# What Does This Lysozyme Inhibitor Domain Want from a Nanobody?

The target is a C-type lysozyme inhibitor domain-containing protein from Acinetobacter.

Target sequence: MKYFLSLTLLVLAMTGCTSSPKTETLQDKATRNTSADTQVLKFSGPNGLLIFLKSSDNFETALMTDNSGMVYRLKQTVAGSGIRLANNNGVSIHFKRGEGVVEFVKDQPISITEVK

Starting nanobody, numbered sequentially along the chain: QVQLQESGGGLVQAGGSLRLSCAKSGRTFEVLAMGWFRQAPGKEREFVAAINSVIDSINYADSVKGRFTILRDKGMNTAYLQMNSLEPEDTAVYYCAAHLLSRRSGGIYRFWGQGTQVTVSS

A model of the two together, with the target as the first chain:
């Protein structure tokens, strides 16, 4: 009974404001970083492929999207040179000085070139 | 749970118009991209149109440019496909697809609708 009343108080504490403010605070923090340093790189590849790489943290993380609206969240990984970003599903992009490679399937590289 | 629900399909004569709608249920996800694909009998599913909010762009397949227009209703999480000057070759099941960002996990999830039939008679 007393334990159940404590759960009822948790439901009242779901005055949900805590969740909303916390979520908005985290969102505001992420949004502030995004607004401060947002960069978008555009790449072209074969057969009309267009790739966009958007980052707000100097490519520590990025969203990669293509001209059909596919979207991938990628994180920077260790690379000998240039910048490499990847996810856990075999998707990666690696570029240096406007030249690069994207893989939508692990070990199937597609050559890409940065476009202004 | 997120669901995408298409509507507006049907039978139309060549040269006619239809407007498809795709409504996203659920409010815990941010829409990164939303669009339309289609699959004709005996063919692979193909891209038709998408609104990409990551880069604030709209893109169309070459076969529908100038005839189809994709729109999104702000605040209702609904995408529309206005299809004009329909041809028999446009006959297909049209699928809505969305890429959604979970604010909680940061994961990106792709959802597909069940599809709506569009039949264009000659």
């Amino acid at each position: 009974m007393k334990y159940f009343l404590s759960l009822t108080l948790l439901v009242l504490a779901m005055t949900g404001c805590t969740s909303s403010p916390k979520t908005e605070t985290l969102q505001d923090k992420a949004t502030r970083n995004t607004s401060a340093d947002t960069q978008v790189l555009k790449f072209s590849g074969p057969n009309g492929l267009l790739i966009f790489l958007k980052s707000s943290d100097n490519f520590e993380t990025a969203l990669m999207t293509d001209n059909s609206g596919m979207v991938y969240r990628l994180k920077q990984t260790v690379a000998g040179s240039g910048i490499r970003l990847a996810n856990n599903n075999g998707v990666s992009i690696h570029f240096k000085r406007g030249e690069g490679v994207v893989e939508f399937v692990k070990d199937q590289p597609i050559s890409i070139t940065e476009v202004k | 749970q997120v669901q995408l629900q298409e509507s507006g399909g049907g039978l139309v004569q060549a040269g006619g118009s239809l407007r498809l709608s795709c409504a996203k249920s659920g409010r815990t996800f941010e829409v990164l991209a939303m669009g339309w694909f289609r699959q004709a009998p005996g063919k692979e599913r193909e891209f038709v149109a998408a609104i990409n909010s990551v880069i604030d762009s709209i893109n169309y397949a070459d076969s529908v440019k100038g005839r189809f227009t994709i729109l999104r209703d702000k605040g209702m999480n609904t995408a529309y496909l206005q299809m004009n000057s329909l041809e028999p070759e446009d006959t297909a099941v049209y699928y809505c697809a969305a890429h959604l960002l979970s604010r909680r996990s940061g994961g990106i999830y792709r959802f597909w609708g069940q599809g709506t039939q569009v039949t264009v008679s000659s």

The structures here are computed, and the outcomes too come from predicted interface scores, not from measured affinities.

## 1. R110M

Arg110 lies in CDR3, the nanobody's third binding loop. The parent, meaning the best design so far, is for now the starting design. What happens when the R110M mutation trades this long, charged side chain for a long, uncharged one?

Predicted binding is greatly reduced. In the parent, Arg110 rests against the target's Met70. With Met110, the model finds no placement at this position that it can trust. The positive charge is gone, but this change alone cannot show whether charge is what matters. The parent stays as it was.

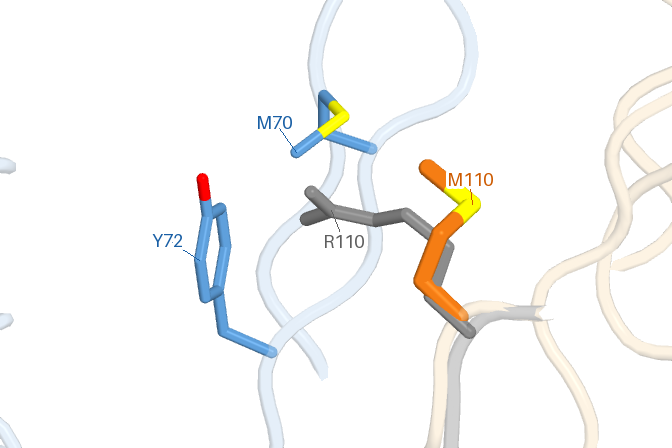
R110M, with the old side chain in gray, the new one in orange and the target's Met70 and Tyr72 in blue, the variant being laid onto the parent's pose. Dashes in these pictures mark polar contacts in a single prediction; the text follows the consensus of the predictions, so the two can differ.

## 2. V54W

Val54 sits in CDR2, the second binding loop. Would the much larger, aromatic side chain of V54W serve better there?

The mutant is far less likely to bind, by the model. Val54 is a busy residue in the parent: its backbone hydrogen-bonds to the target's Lys54, and its side chain nestles among the target's Lys54, Leu63, Thr65 and Val71. None of this can be read reliably once Trp54 is in place. A likely reason is size, since tryptophan is far bulkier than valine and the site already has four target residues around it. The starting design remains the parent.

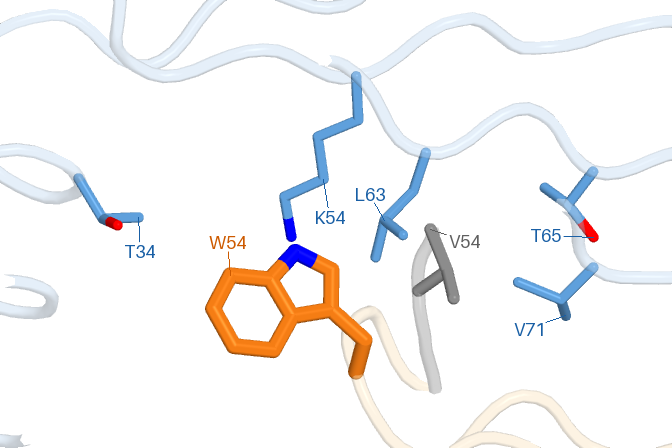
V54W laid onto the parent's pose, with the target's Thr34, Lys54, Leu63, Thr65 and Val71.

## 3. L101M

Now a gentler exchange in CDR3: L101M replaces one hydrophobic side chain with another of similar size. Does the model notice?

Predicted binding is essentially unchanged. Leu101 only grazes the target's Arg73, and Met101 does the same, although the pose as a whole differs. The likeness of the two side chains, together with so slight a contact, probably explains the small effect. With no gain to carry forward, Leu101 stays in the parent.

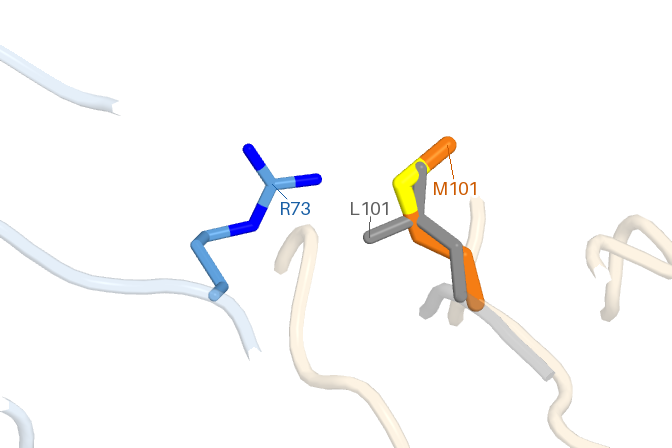
L101M, with the old binder laid onto the new pose, beside the target's Arg73.

## 4. I108P

Further along CDR3 is Ile108. What should we expect when I108P puts a proline there?

The mutant comes out far behind in the prediction. Ile108 lies against the target's Val71 and Arg73 in the parent, and with Pro108 the model no longer gives a dependable position for the residue. Proline restricts the backbone and offers a smaller hydrophobic surface than isoleucine, and either property may disturb this contact. The parent is still the starting design.

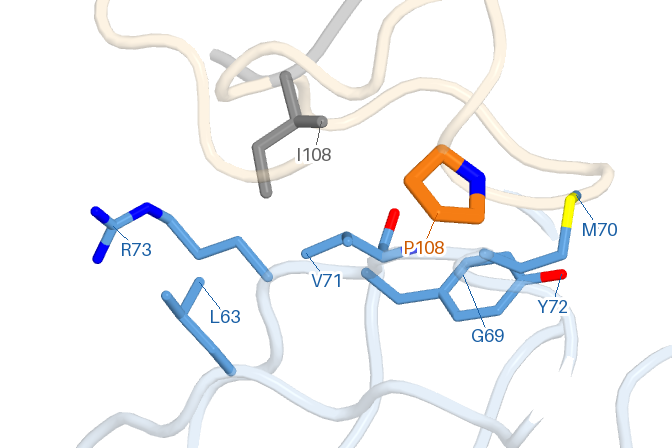
I108P laid onto the parent's pose, with the target's Leu63, Gly69, Met70, Val71, Tyr72 and Arg73.

## 5. G107D

Next door is Gly107, which has no side chain beyond a hydrogen. What does G107D do by adding a negative charge?

The modelled interaction gets stronger. Yet the contacts do not show why: neither Gly107 nor Asp107 has a lasting contact with the target. One tentative thought is that a negative charge in this part of CDR3 is favorable at a distance, since neighboring residues 106 and 108 meet the target's positively charged Arg73. Asp107 is carried forward, and the design that holds it becomes the parent.

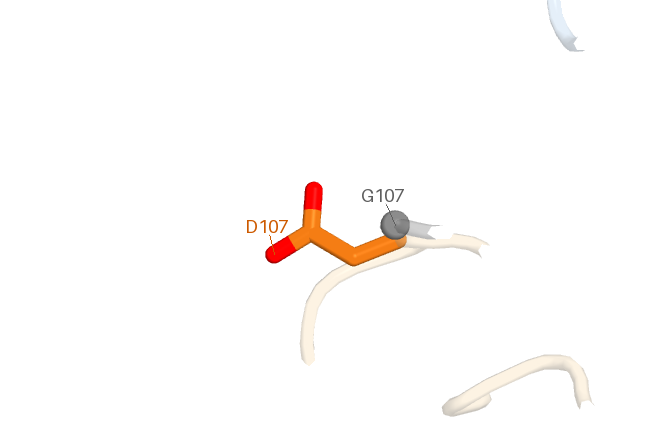
G107D, where no target residue is close enough to be drawn.

## 6. V54Y

Back to CDR2, now with Asp107 in the background. If tryptophan is one aromatic choice at position 54, is the somewhat smaller tyrosine of V54Y another?

Predicted binding is again much weaker. The parent's Val54 still has its backbone hydrogen bond to the target's Lys54 and its side-chain contacts with Lys54, Leu63, Thr65 and Val71. With Tyr54, no trustworthy arrangement emerges. Size remains the simplest inference, because tyrosine, like tryptophan, is much larger than valine. Val54 stays.

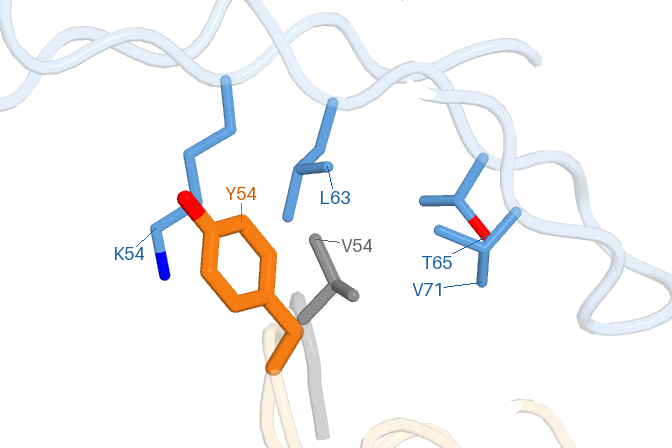
V54Y laid onto the parent's pose, with the target's Lys54, Leu63, Thr65 and Val71.

## 7. H99L

His99 opens the CDR3 stretch that meets the target. Can a purely hydrophobic side chain take its place, as in H99L?

By the model, the mutant is far less likely to bind. In this parent, His99 sits against the target's Met70 and Val71. Leucine might seem well suited to such greasy neighbors, but the model offers no reliable pose for Leu99. The inference is that histidine's polar, aromatic ring supplies something that hydrophobicity alone does not. The parent keeps His99.

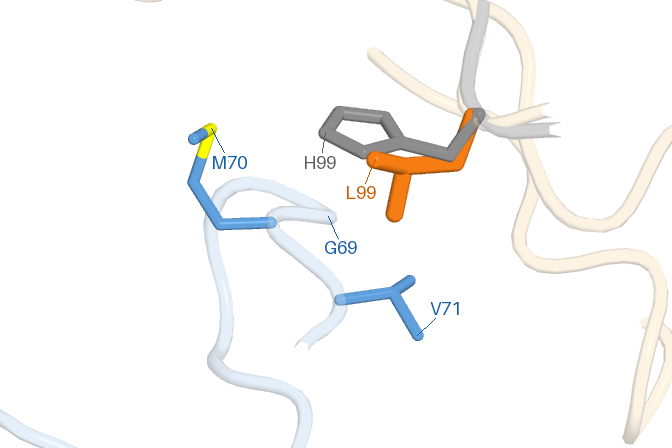
H99L laid onto the parent's pose, with the target's Gly69, Met70 and Val71.

## 8. L32N/G106D

Two mutations arrive together: L32N in CDR1, the first binding loop, and G106D in CDR3. What does the pair do?

Predicted binding drops sharply. Leu32 lies against the target's Val71 in the parent, while Gly106 makes only fleeting contact with the target's Arg73. Neither Asn32 nor Asp106 is placed with confidence. Asparagine is polar and so a poorer match for Val71, which may contribute. Asp106 could in principle attract Arg73, but no such benefit appears. Since the two changes come as a pair, the loss cannot be assigned to either one, and the parent keeps both original residues.

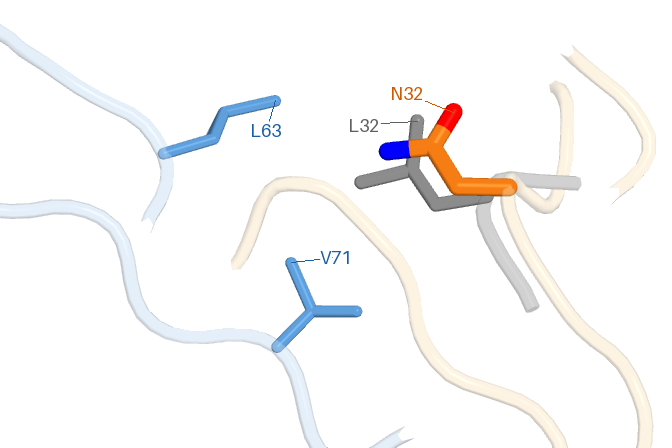
The L32N part of the pair, laid onto the parent's pose, with the target's Leu63 and Val71.

## 9. H99I

What if the hydrophobic replacement at position 99 is branched differently, as in H99I?

It too falls far behind in the prediction. This time there is a pose to inspect. Ile99 keeps the contact with the target's Val71 but gives up the one with Met70. The binding pose shifts, and the nanobody's Asn59 gains a contact with the target's Asn67. That gain evidently does not compensate. As with leucine, the missing polar ring is a reasonable suspect. His99 remains in the parent.

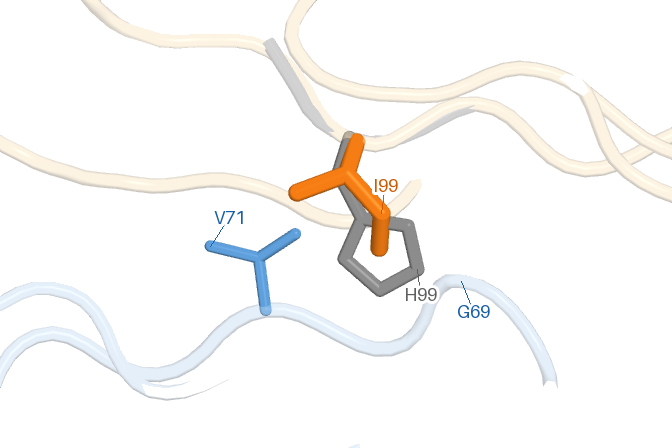
H99I, with the old binder laid onto the new pose, beside the target's Gly69 and Val71.

## 10. R103P

Arg103 is in the middle of CDR3. What follows when R103P swaps its flexible, charged side chain for a rigid proline?

Predicted binding is improved. Residue 103 has no lasting contact with the target either before or after the change, so any effect must be indirect. Elsewhere, the nanobody's Asn59 now rests against the target's Asn67. Proline may help by stiffening the loop, though the contacts cannot confirm it. Pro103 joins Asp107 in the new parent.

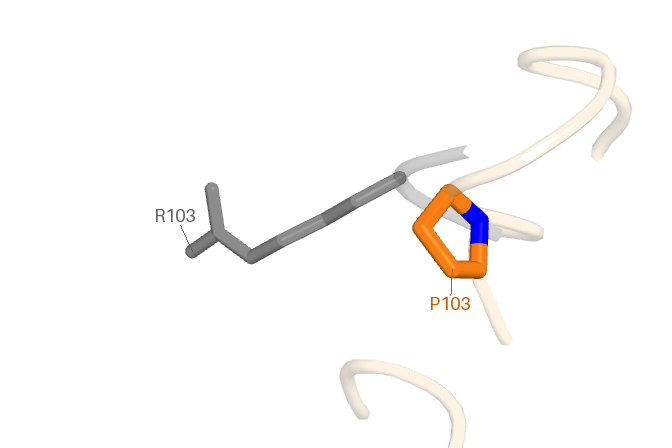
R103P, where no target residue is close enough to be drawn.

## 11. I55P

Proline again, but now in CDR2: how does I55P fare beside the crucial-looking Val54?

The modelled interaction becomes much weaker. Ile55 lies against the target's Phe52 and Thr65 in the parent, and Pro55 has no position that the model holds with confidence. Isoleucine's larger hydrophobic side chain is probably the better partner for Phe52. The parent keeps Ile55.

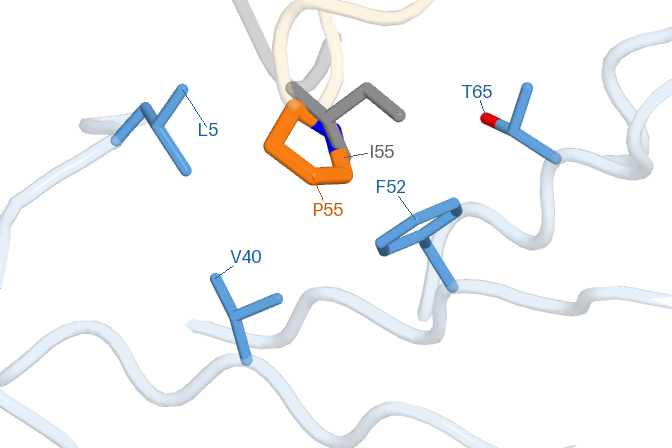
I55P, with the target's Leu5, Val40, Phe52 and Thr65.

## 12. R110Y

Return to Arg110, where methionine has already been tried. Does R110Y, with its broad aromatic ring, do any better?

It does not: predicted binding is far weaker than the parent's. The interesting part is that Tyr110 still touches the target's Met70, just as Arg110 does. Keeping that contact is therefore not enough. Methionine and tyrosine are both large and uncharged, and that combination may suit this position poorly. Arg110 stays.

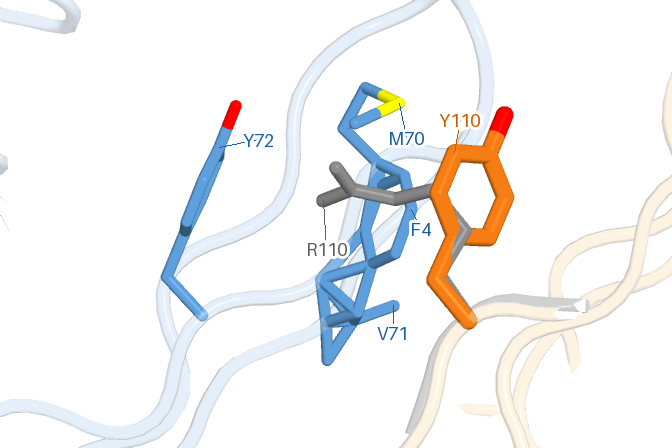
R110Y, with the target's Phe4, Met70, Val71 and Tyr72.

## 13. V54L/I108F

Here both changes keep a hydrophobic residue but make it larger: V54L in CDR2 and I108F in CDR3. Is more greasy surface better?

The double mutant is far less likely to bind, by the model. In the parent, Val54 has its backbone hydrogen bond to the target's Lys54 and its contacts with Lys54, Leu63, Thr65 and Val71, while Ile108 touches Val71, Tyr72 and Arg73. Neither Leu54 nor Phe108 settles into a dependable pose. Added bulk is a plausible cause, but the pair does not reveal which mutation does the harm. The parent is unchanged.

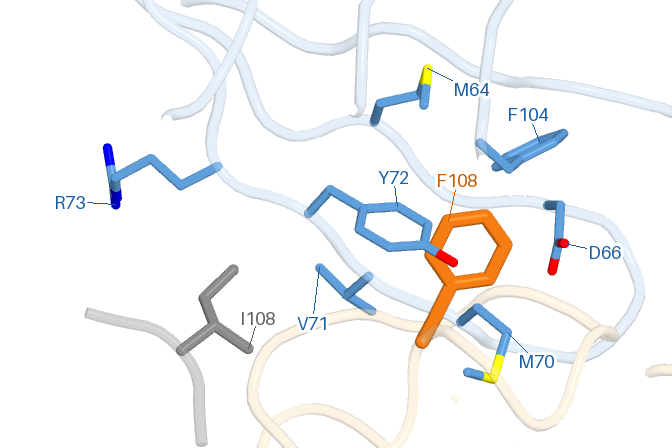
The I108F part of the pair, laid onto the parent's pose, with the target's Met64, Asp66, Met70, Val71, Tyr72, Arg73 and Phe104.

## 14. R110V

Two large replacements have been tried at position 110. What about a small one, R110V?

Predicted binding is about the same as the parent's. Val110 loses the steady contact that Arg110 has with the target's Met70, yet the prediction hardly moves. So neither that contact nor arginine's charge appears essential, and a small side chain seems tolerable here. Because the result is level, the parent keeps Arg110.

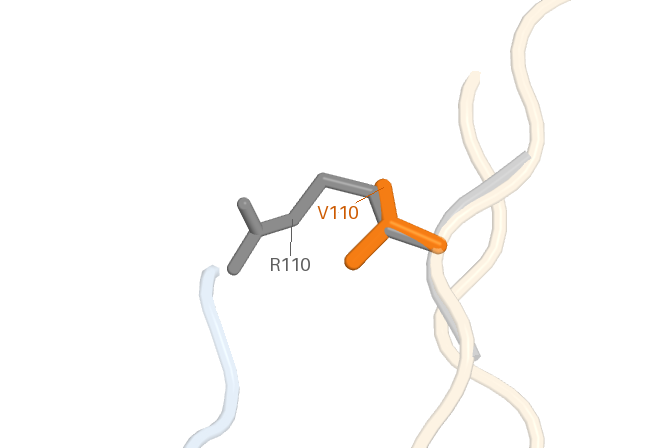
R110V, with the old binder laid onto the new pose and no target residue close enough to be drawn.

## 15. L32W/N59T

Another pair: L32W enlarges a hydrophobic residue in CDR1, and N59T shortens a polar one in CDR2. How do they do together?

Together they greatly reduce predicted binding. The parent's Leu32 sits against the target's Val71. Its Asn59 uses its side chain to hydrogen-bond to the backbone of the target's Asn67, which it also touches. Neither Trp32 nor Thr59 has a pose worth trusting. Tryptophan's bulk or the loss of asparagine's amide could be responsible, and nothing here separates the two. Leu32 and Asn59 both stay.

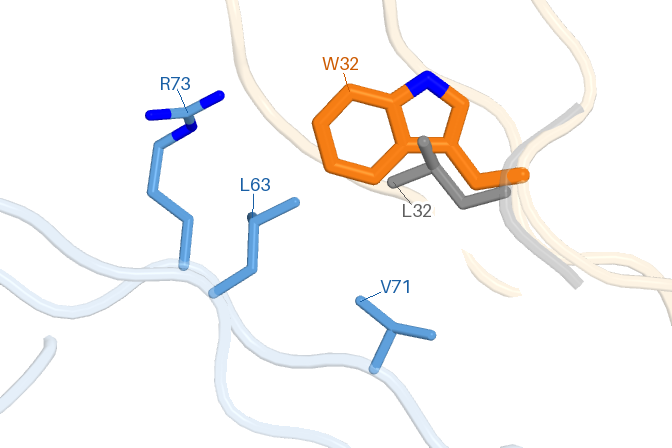
The L32W part of the pair, laid onto the parent's pose, with the target's Leu63, Val71 and Arg73.

## 16. I108V/R110A

Now two CDR3 side chains are trimmed at once, by I108V and R110A. Does less side chain mean less binding?

In the prediction, the trimmed design comes out ahead. Val108 keeps Ile108's contacts with the target's Val71 and Arg73 but loses the one with Tyr72. Ala110 gives up Arg110's contact with Met70, and the nanobody's own Trp112, a framework residue, takes up a place against Met70 instead. Perhaps the smaller side chains leave room for that aromatic ring. The two mutations share the credit, as neither is tested alone against this parent. Val108 and Ala110 join Pro103 and Asp107 in the new parent.

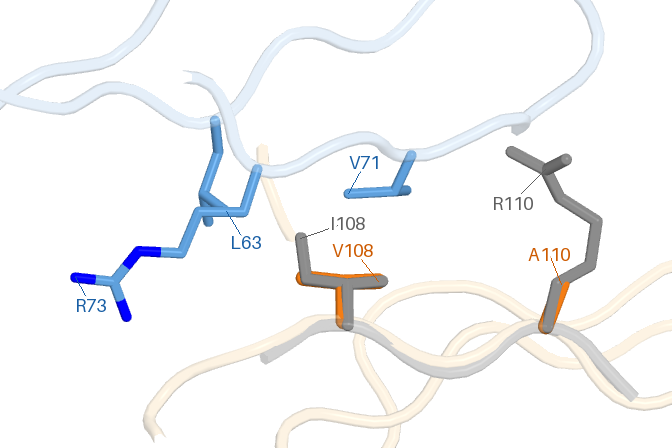
I108V/R110A, with the old binder laid onto the new pose, beside the target's Leu63, Val71 and Arg73.

## 17. S57A

Ser57 is in CDR2 but has no lasting contact with the target. Does removing its hydroxyl, as S57A does, make any difference?

Very little: predicted binding is roughly level with the parent's. Ala57 has no lasting contact either. The pose does shift, and the nanobody's Ile55 loses its contact with the target's Thr65, but the overall prediction holds. The hydroxyl therefore seems dispensable. Ser57 stays, for want of a gain.

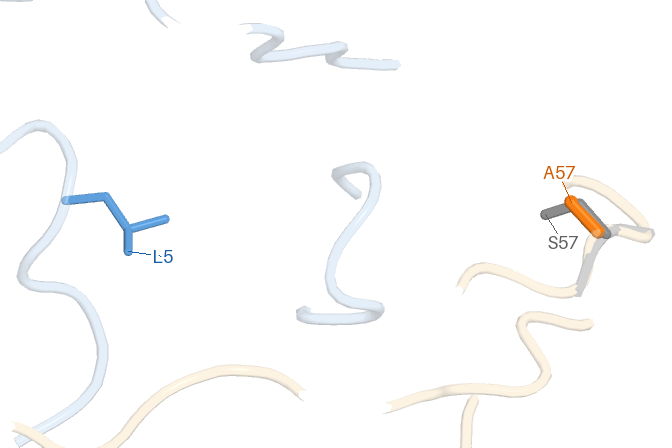
S57A, with the target's Leu5.

## 18. H99L

The parent has changed since H99L was first tried. Does the same mutation look different against the new background?

The answer is the same, with predicted binding much reduced. His99 now has more to lose: its side chain hydrogen-bonds to the backbone of the target's Gly69, as in the starting design, besides touching Met70 and Val71. Leucine cannot make that hydrogen bond, and Leu99 once more has no credible placement. His99 is kept.

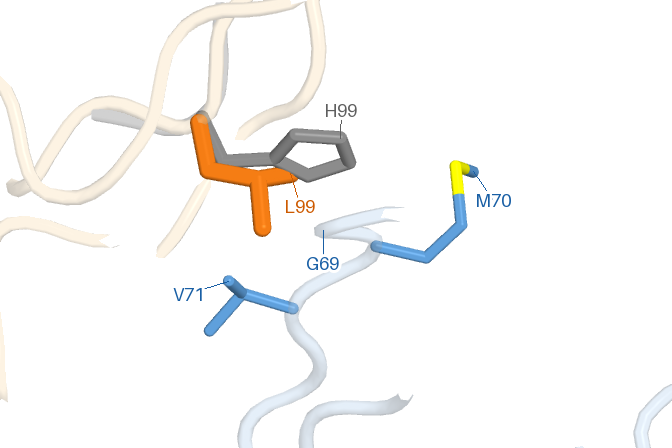
H99L laid onto the newer parent's pose, with the target's Gly69, Met70 and Val71.

## 19. S57D

A negative charge at position 107 is already part of the parent. Is one also welcome in CDR2, through S57D?

The modelled interaction gets far weaker. Asp57, like Ser57, has no lasting contact of its own, but the pose shifts. Val108 loses its contact with the target's Arg73, and Trp112 loses Met70. As alanine is tolerated here, the trouble probably comes from what aspartate adds, its charge above all, and not from the missing serine. The parent stands.

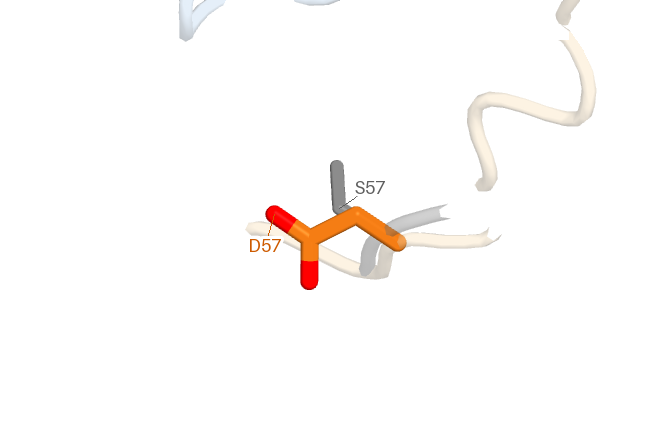
S57D, with the old binder laid onto the new pose and no target residue close enough to be drawn.

## Where the design ends up

The best design is the parent from round 16. It carries R103P, G107D, I108V and R110A, and its predicted binding is far stronger than that of the starting design.

Final design: QVQLQESGGGLVQAGGSLRLSCAKSGRTFEVLAMGWFRQAPGKEREFVAAINSVIDSINYADSVKGRFTILRDKGMNTAYLQMNSLEPEDTAVYYCAAHLLSPRSGDVYAFWGQGTQVTVSS

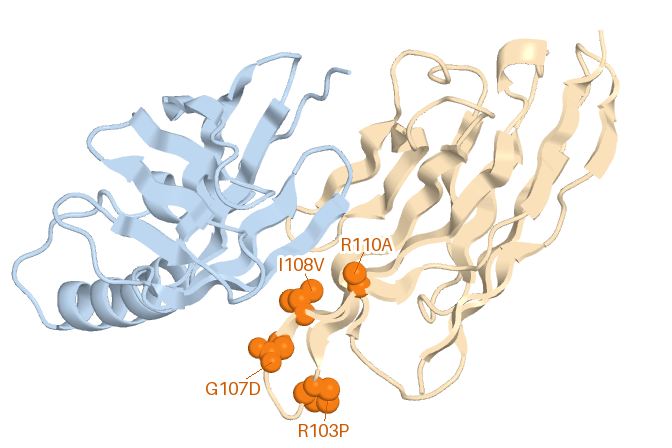
The whole final complex, with the target in pale blue, the binder in pale orange and the side chains that differ from the start as orange spheres.

## What this target wants from a binder

The predictions favor a compact, mostly hydrophobic surface laid along the target's strand residues, with a few well-placed polar contacts.

CDR2 carries much of it. Position 54 wants valine: its backbone hydrogen-bonds to the target's Lys54, and its side chain fits among Lys54, Leu63, Thr65 and Val71. Tryptophan and tyrosine are each strongly disfavored, and leucine did poorly too, though only alongside a second mutation. Position 55 favors isoleucine, against Phe52 and Thr65, over proline. Asn52 adds a side-chain hydrogen bond to Thr65, but no substitution tests it.

In CDR3, position 99 wants histidine, which both touches Met70 and Val71 and can hydrogen-bond to the backbone of Gly69. Leucine and isoleucine are poor substitutes. Position 108 suits a medium-sized, branched hydrophobic residue facing Val71 and Arg73. Proline is disfavored, while phenylalanine is in doubt because it was tried only in a pair. At position 110, small side chains are tolerated and large uncharged ones are not. Alanine there belongs to a favorable pair, in which Trp112 reaches Met70.

In CDR1, Leu32 meets Val71. Asparagine and tryptophan both appear only in unfavorable pairs, so keeping leucine is the cautious choice.

Finally, residues that never touch the target still count. Proline at 103 and aspartate at 107 are favored for reasons the contacts leave open, whereas aspartate at 57 is strongly disfavored. The advice the predictions support is to protect the snug contacts, avoid bulk at position 54, and test each charge or proline position by position, since neither is good or bad everywhere.